Engineer: The target is a HigA family addiction module antidote protein from an Alphaproteobacteria bacterium: MAINRKDLDAGVVDFAGLVSGEKIAPIHPGEILGEMIRSRNITPYRVAKDTKMPLTRLTAILGGSRAITADTSIRLGKYFGQGPAFWLNLQAAYGIRKALADEDAFQGIEPLVESG

The starting minibinder is: SEIKKLLKKLTDKAFKKSKNGVFESSSAEKFFEDNKKELVEIAMEANPEIFENPDDAYFYLKVAFRRIIEKGKKFSDEEIIEAIASLFILGSQ

The two are predicted to dock like this:
Amino acid sequence: MAINRKDLDAGVVDFAGLVSGEKIAPIHPGEILGEMIRSRNITPYRVAKDTKMPLTRLTAILGGSRAITADTSIRLGKYFGQGPAFWLNLQAAYGIRKALADEDAFQGIEPLVESG
Amino acid sequence: SEIKKLLKKLTDKAFKKSKNGVFESSSAEKFFEDNKKELVEIAMEANPEIFENPDDAYFYLKVAFRRIIEKGKKFSDEEIIEAIASLFILGSQ
């Protein structure tokens, strides 16, 4: 306990290393959307109707089985008063973190060598 | 930086509210709600491309915090610091 307090006070705690994905699984944006819908006391049916998207698309997103596309992000952003890219950006962050859980998949890829 | 100062402040508050390094779920939820303004500020500063307004950051943090509560039974000092820092993990770097 004191070791962590001392390191924190000295400003040497590596928060980036502490927050690597091993402790918290990536959060699918459908979980965030589900909480937002519940907090506003509305139903997925109402949301699908008002955003003019199929209910099956919305429920698949809420269940984590379907990715949020640009089209969906724009519709949800308009409906909830957000920027058009908010949901798409959450989807992209989720996808990157989920893909990087497979550390071996991307080994050996080298940066492009620029010609001068 | 401002993020490190805010994280230290929240970690100090968490240590003060823990009993022998342990949060109960109701105390953890109260801690989150009592400090949501600071937590939202950190999230927006760390990820300005994603969080354009406080509500967006709040709902993200609420889900993330509930995952931490559901998975933790006891919080050591390391776990409290990790839990607070993990609220701001997104894939952007």

Where does it sit?

Analyst: Binder helix 3 lies against target I27, I32, E35 and M36, and the preceding loop meets target F86 and L90. All structures and binding outcomes here are computed, not measured.

Engineer: Which way does binding move with the binder replacements F15D, K71W and I89F?

Analyst: Neither way, as predicted, so the starting design stays. D15 gains a salt bridge to target R5, W71 rests on target K23 and I24, and F89 keeps the contact with target V19. The added contacts bring no net benefit.

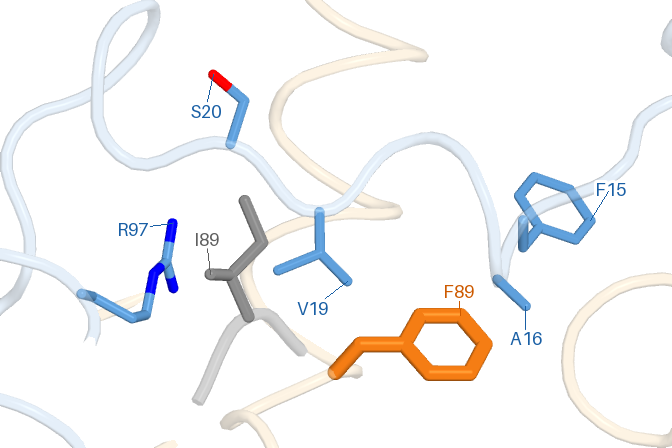
I89F near target V19 and R97, with the old side chain gray, the new one orange and target residues blue. Throughout, dashed lines are the polar contacts of just the one model drawn; the text goes by what most predictions agree on, which may be fewer bonds.

Engineer: Would F59V, Y60M and I89Y hurt binding?

Analyst: Yes, they're predicted to hurt, and no reliable complex emerges. F59 covered target E35, M36 and S39, and Y60 covered target I27, I32 and L90. Losing both rings may leave that largely nonpolar surface underfilled.

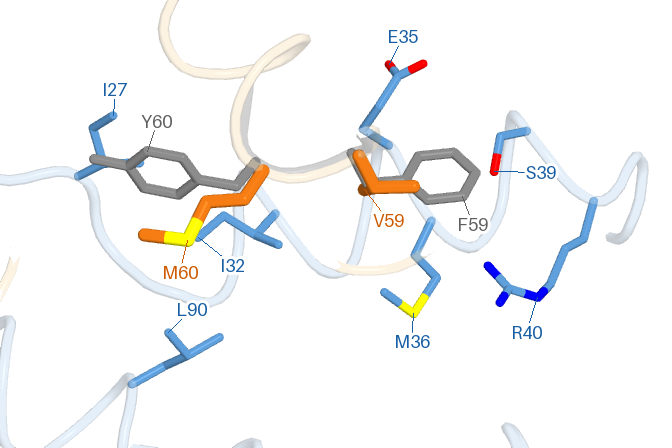
F59V and Y60M near target I27, I32 and M36.

Engineer: Briefly, what about A46F, R66K and L87I?

Analyst: They improve predicted binding, making this the best design so far. The replaced residues don't explain why: positions 46 and 87 make no lasting contact, and K66 trades a salt bridge with target E35 for a spot near the like-charged target R38. The binder shifts, though, bringing its F75 onto target I24 and its E79 onto target K23.

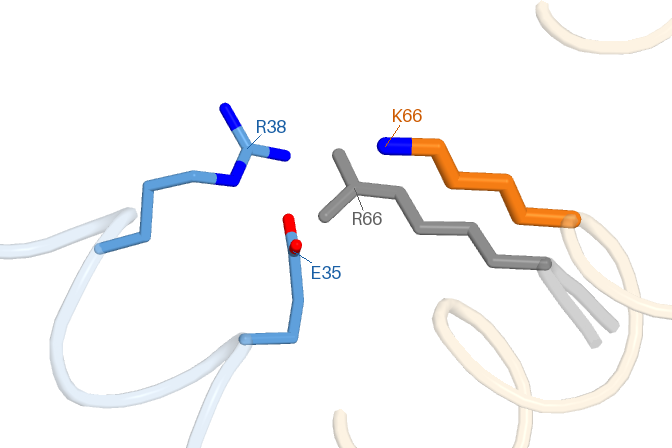
R66K near target E35 and R38, with the old binder overlaid on the new pose.

Engineer: From there, which direction do D12Q, I50H and A83L take?

Analyst: Downward: modelled binding deteriorates. H50 adds a backbone hydrogen bond to target N89 but puts a polar ring against target L90. L83 meets target I24, as alanine did. Binder F75 and E79 lose their contacts, which may contribute.

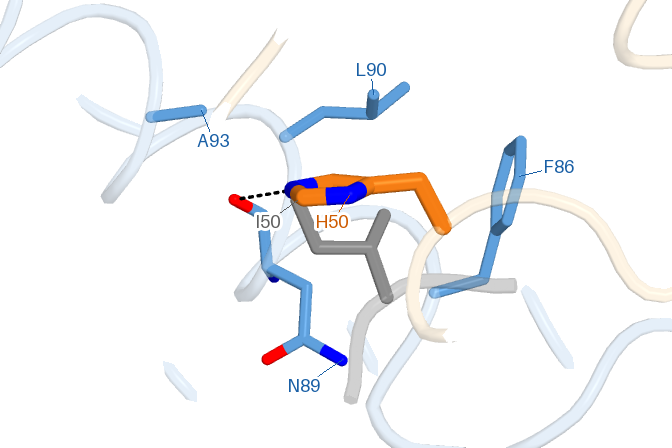
I50H near target F86, N89 and L90.

Engineer: Would A64L, I81A and S86A weaken the hold?

Analyst: Yes, that's the prediction. L64 sits more fully on target I27 and A81 still meets target I3, but A86 gives up the serine's contacts, including a backbone hydrogen bond with target R97. Binder F75 and E79 again come away.

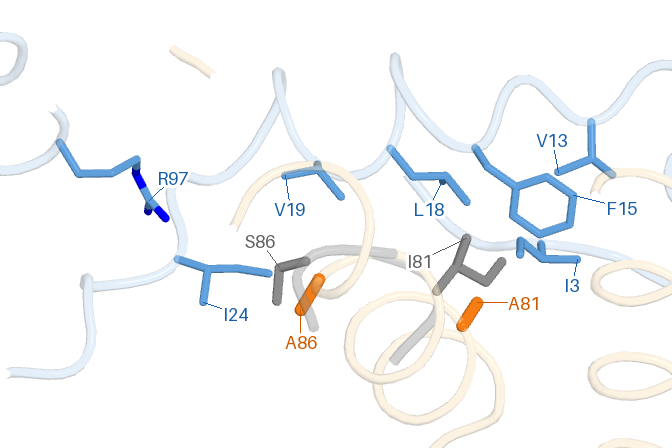
S86A and I81A near target I3, V19 and R97.

Engineer: And E79Q, A83L and I89D, in short?

Analyst: Predicted binding improves, and this becomes the best design so far. Q79 drops the salt bridge to target K23, and D89 leaves target F15, A16 and V19. In the shifted pose, L83 spans target E22, K23 and I24, while binder K71 pairs with target E22. A83L also appeared in a losing trial, so its value may depend on the accompanying replacements.

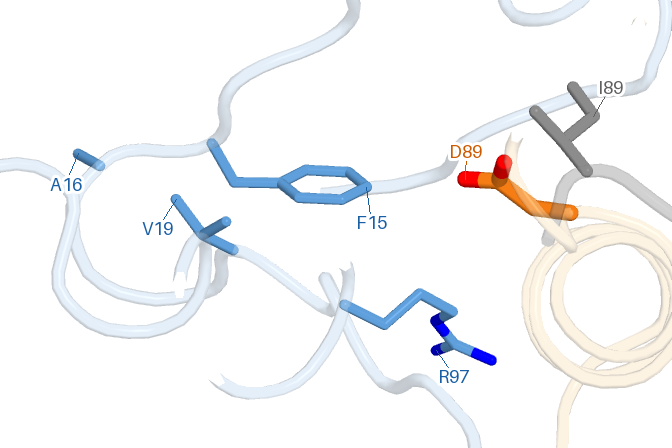
I89D near target F15, A16, V19 and R97.

Engineer: Which way does that design go with D56S, I68Y and L83K?

Analyst: Sharply downward in the prediction. S56 loses the aspartate's hydrogen bond to target Q82, and K83 leaves the target loop that leucine covered. Y68 gains a backbone hydrogen bond to target I24, apparently too little to compensate.

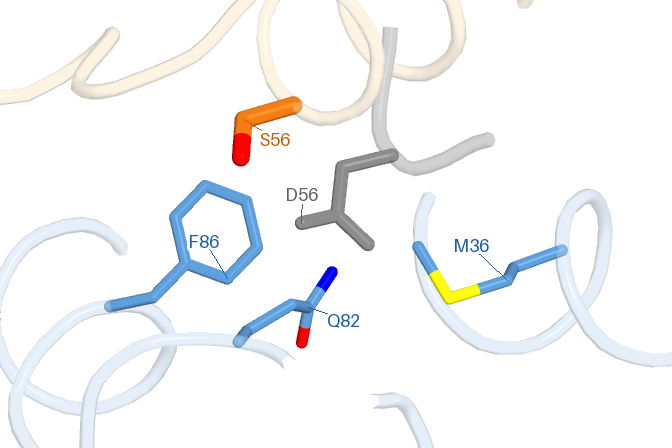
D56S near target Q82 and F86.

Engineer: Would F59M, E78D and L83A do harm?

Analyst: Yes, weaker binding is expected. M59 keeps target E35 and M36 but loses S39, and the small A83 only grazes target E22 and I24. Position 78 makes no contact either way, so thinner packing is a plausible cause.

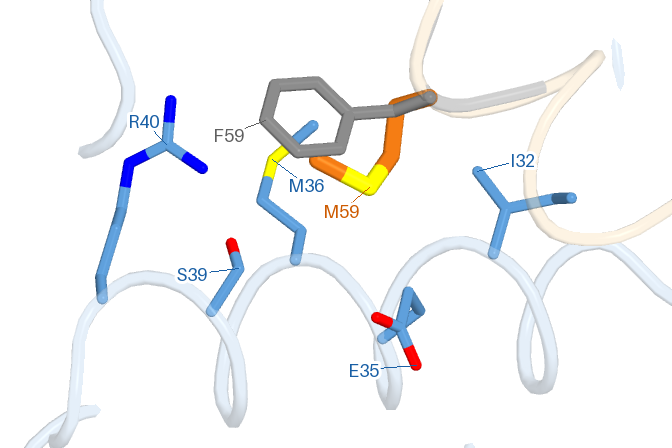
F59M near target E35, M36 and S39, with the old binder overlaid on the new pose.

Engineer: Briefly, R67D, I68V and K73Y?

Analyst: They greatly impair predicted binding. R67 paired with target E31, whereas D67 puts a negative charge beside it, which probably repels. The shorter V68 no longer reaches target I24, and Y73 loses a salt bridge to target E22.

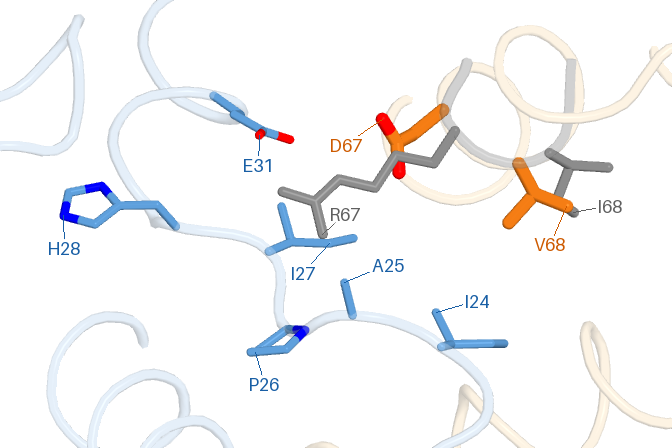
R67D and I68V near target I24, I27 and E31.

Engineer: What direction do F59L, F75Y and L83A give?

Analyst: No real change is predicted, so the best design so far stands. L59 lies on target I32, E35 and M36, while Y75 makes no stable contact. A83 again loosens its hold, but binder Q79 and E82 settle on target E22 and may compensate. Neither F59 nor L83 seems indispensable.

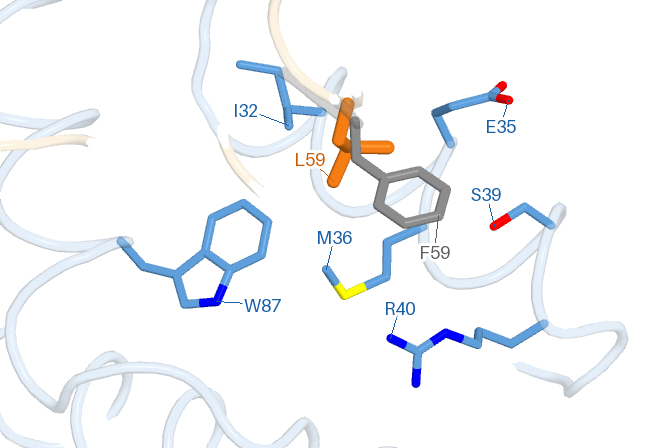
F59L near target I32, E35 and M36.

Engineer: Would D56R, E78Y and L90Y hurt?

Analyst: Yes, badly, according to the prediction, which finds no dependable pose. Binder E78 and L90 had little or no contact, so I suspect R56, a long positive side chain where a short acid bonded to target Q82.

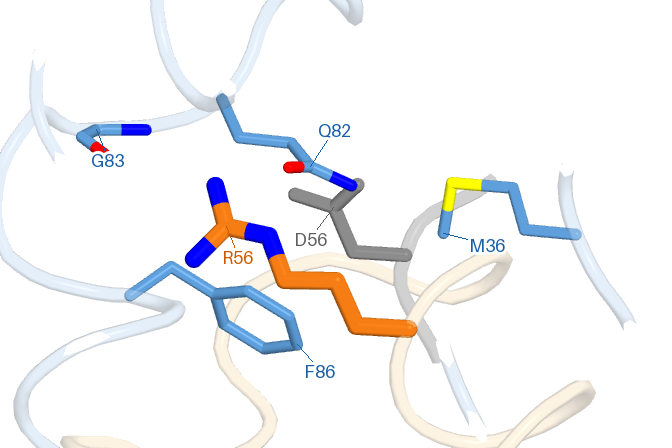
D56R near target Q82 and F86.

Engineer: D12A, D56F and Y60W?

Analyst: Much poorer predicted binding. F56 reaches target I32, F86 and L90 but forfeits the Q82 hydrogen bond. W60 keeps the tyrosine's partners, and A12 only brushes the target. Binder E49 and F51 lose their contacts, suggesting that the added bulk displaces their loop.

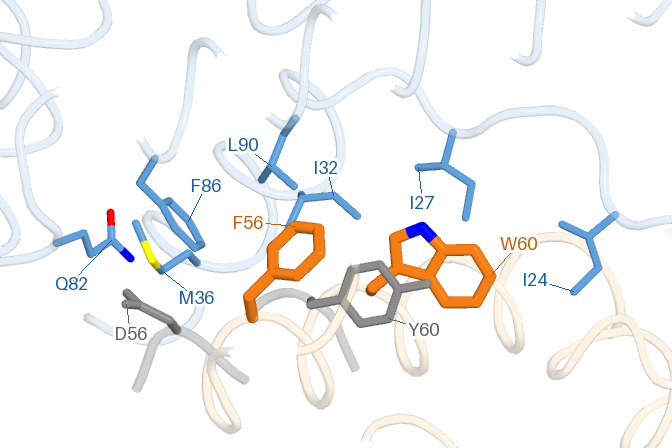
D56F and Y60W near target I32, Q82 and F86.

Engineer: Up or down for K8L, F51L and F59M?

Analyst: Predicted binding falls steeply, with no trustworthy pose. Binder K8 had no lasting contact, while F51 lay against target F86. F59M kept a pose in an earlier trial, so losing the ring at 51 may matter, alone or in combination.

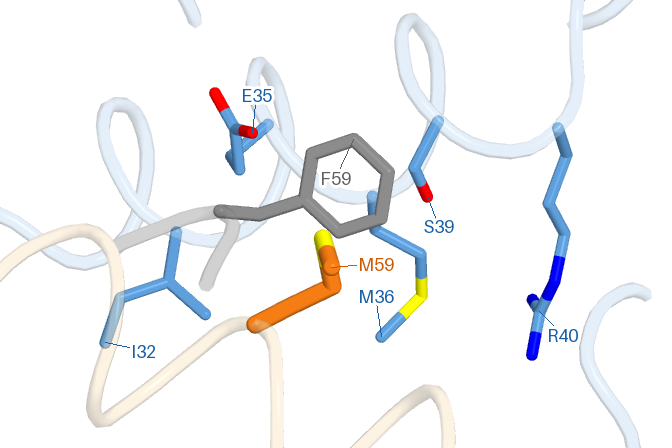
F59M near target E35, M36 and S39.

Engineer: Would I50Y, D77G and I81F cost anything?

Analyst: Yes, a large loss is predicted. Y50 leaves target F86 and L90 for N89 and A93, and F81 picks up target I3. G77 makes no contact, but glycine could loosen helix 4, whose L83 slips off target E22 and K23.

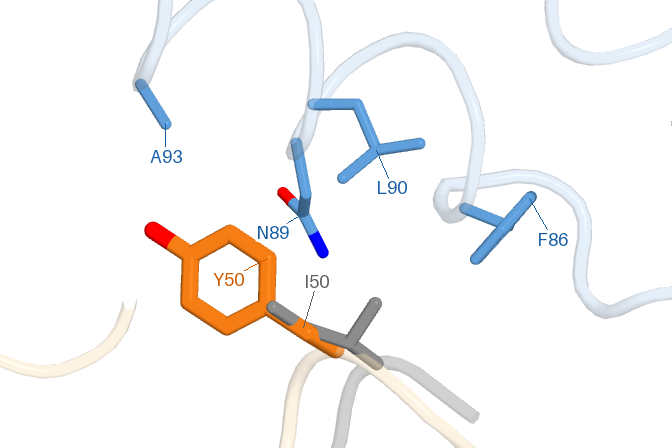
I50Y near target F86, N89, L90 and A93.

Engineer: Briefly, N53L and R67K?

Analyst: They improve computed binding and become the best design so far. K67 keeps the packing on target I24 and I27 and the salt bridge to E31, but drops arginine's backbone hydrogen bonds to target A25 and P26. L53 only skims target G81 and Q82. The contacts don't explain the gain, but they suggest that charge matters more at 67 than those bonds do.

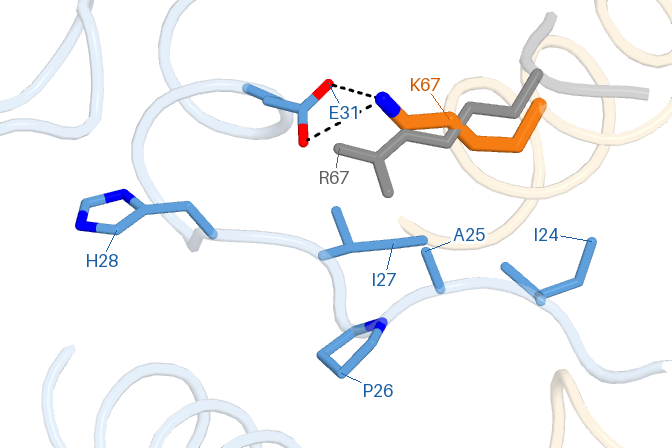
R67K near target I24, I27 and E31.

Engineer: On that design, which way do K4L, K71F and E82S push?

Analyst: Far downward, as modelled. F71 cannot keep the lysine's salt bridge to target E22, and binder K73 loses its own. L4 merely grazes target F15, and S82 bonds to the backbone of target L18. Losing both charge pairs may be costly, although the starting design had neither and tolerated tryptophan at 71.

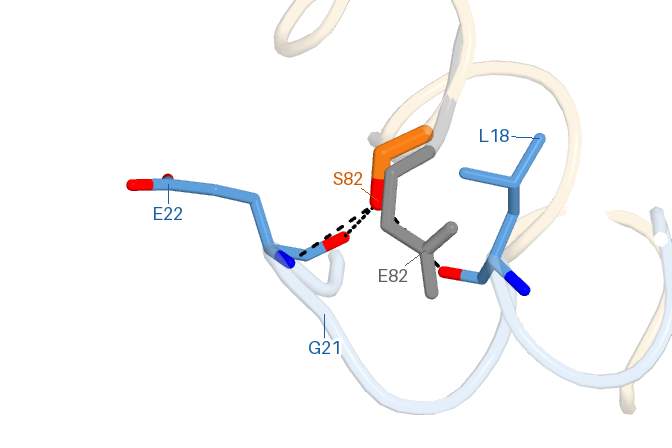
E82S near target L18 and E22, with the old binder overlaid on the new pose.

Engineer: Would S27K and D77E hurt?

Analyst: No, they likely have no real effect on predicted binding, and aren't kept. Neither position holds the target before or after.

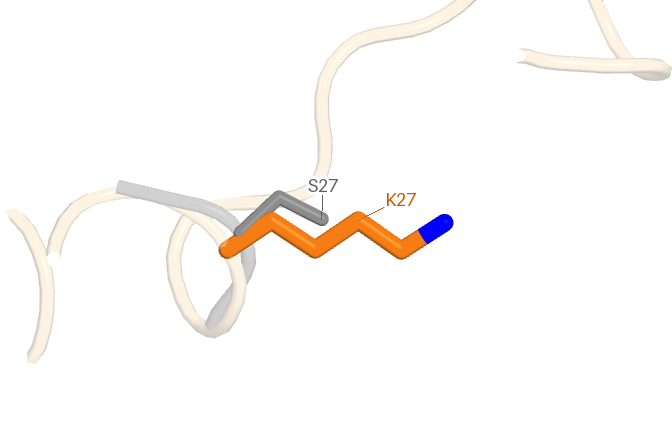
S27K, with no target residue near enough to draw.

Engineer: In short, Q79Y and D89T?

Analyst: They severely impair predicted binding. Y79 loses the glutamine's light contact with target V19 and S20, while T89 still hydrogen-bonds to target R97. The binder shifts, pulling its K71 off target E22 and its L83 off target E22 and K23, which may explain the drop.

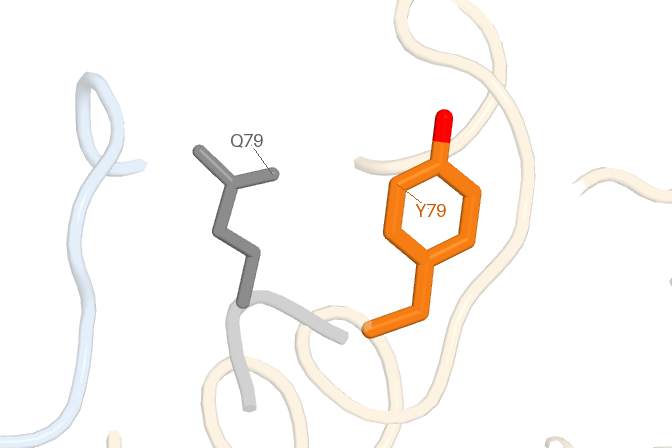
Q79Y, with the old binder overlaid on the new pose and no target residue near enough to draw.

Engineer: Which design is best overall?

Analyst: The one carrying A46F, N53L, R66K, R67K, E79Q, A83L, L87I and I89D. It is predicted to bind far better than the start, with a confidently modelled interface. Its sequence is: SEIKKLLKKLTDKAFKKSKNGVFESSSAEKFFEDNKKELVEIAMEFNPEIFELPDDAYFYLKVAFKKIIEKGKKFSDEQIIELIASIFDLGSQ

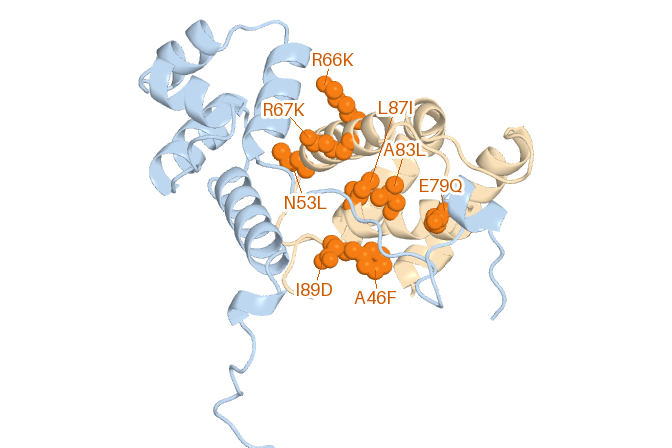
The final complex, with the target pale blue, the binder pale orange and side chains differing from the start as orange spheres.

Engineer: What does this target want from a binder?

Analyst: Replacements came in groups, so each preference is an inference. The predictions favor hydrophobic packing bordered by polar partners. Binder I50 and F51 cover target F86, beside a short acid at 56 that bonds to target Q82. Binder F59, Y60 and V63 cover target I27, I32 and M36, with leucine apparently acceptable at 59. Binder I68 and L83 rest on target I24.

Around that core, they favor positive side chains facing the target's glutamates: binder K62 with E35, K67 with E31, and K71 and K73 with E22. They argue against replacing binder D56, putting an acid at 67, placing polar rings at 50, or shrinking 59 and 60 together. Extra contacts bring little predicted benefit when they displace established ones.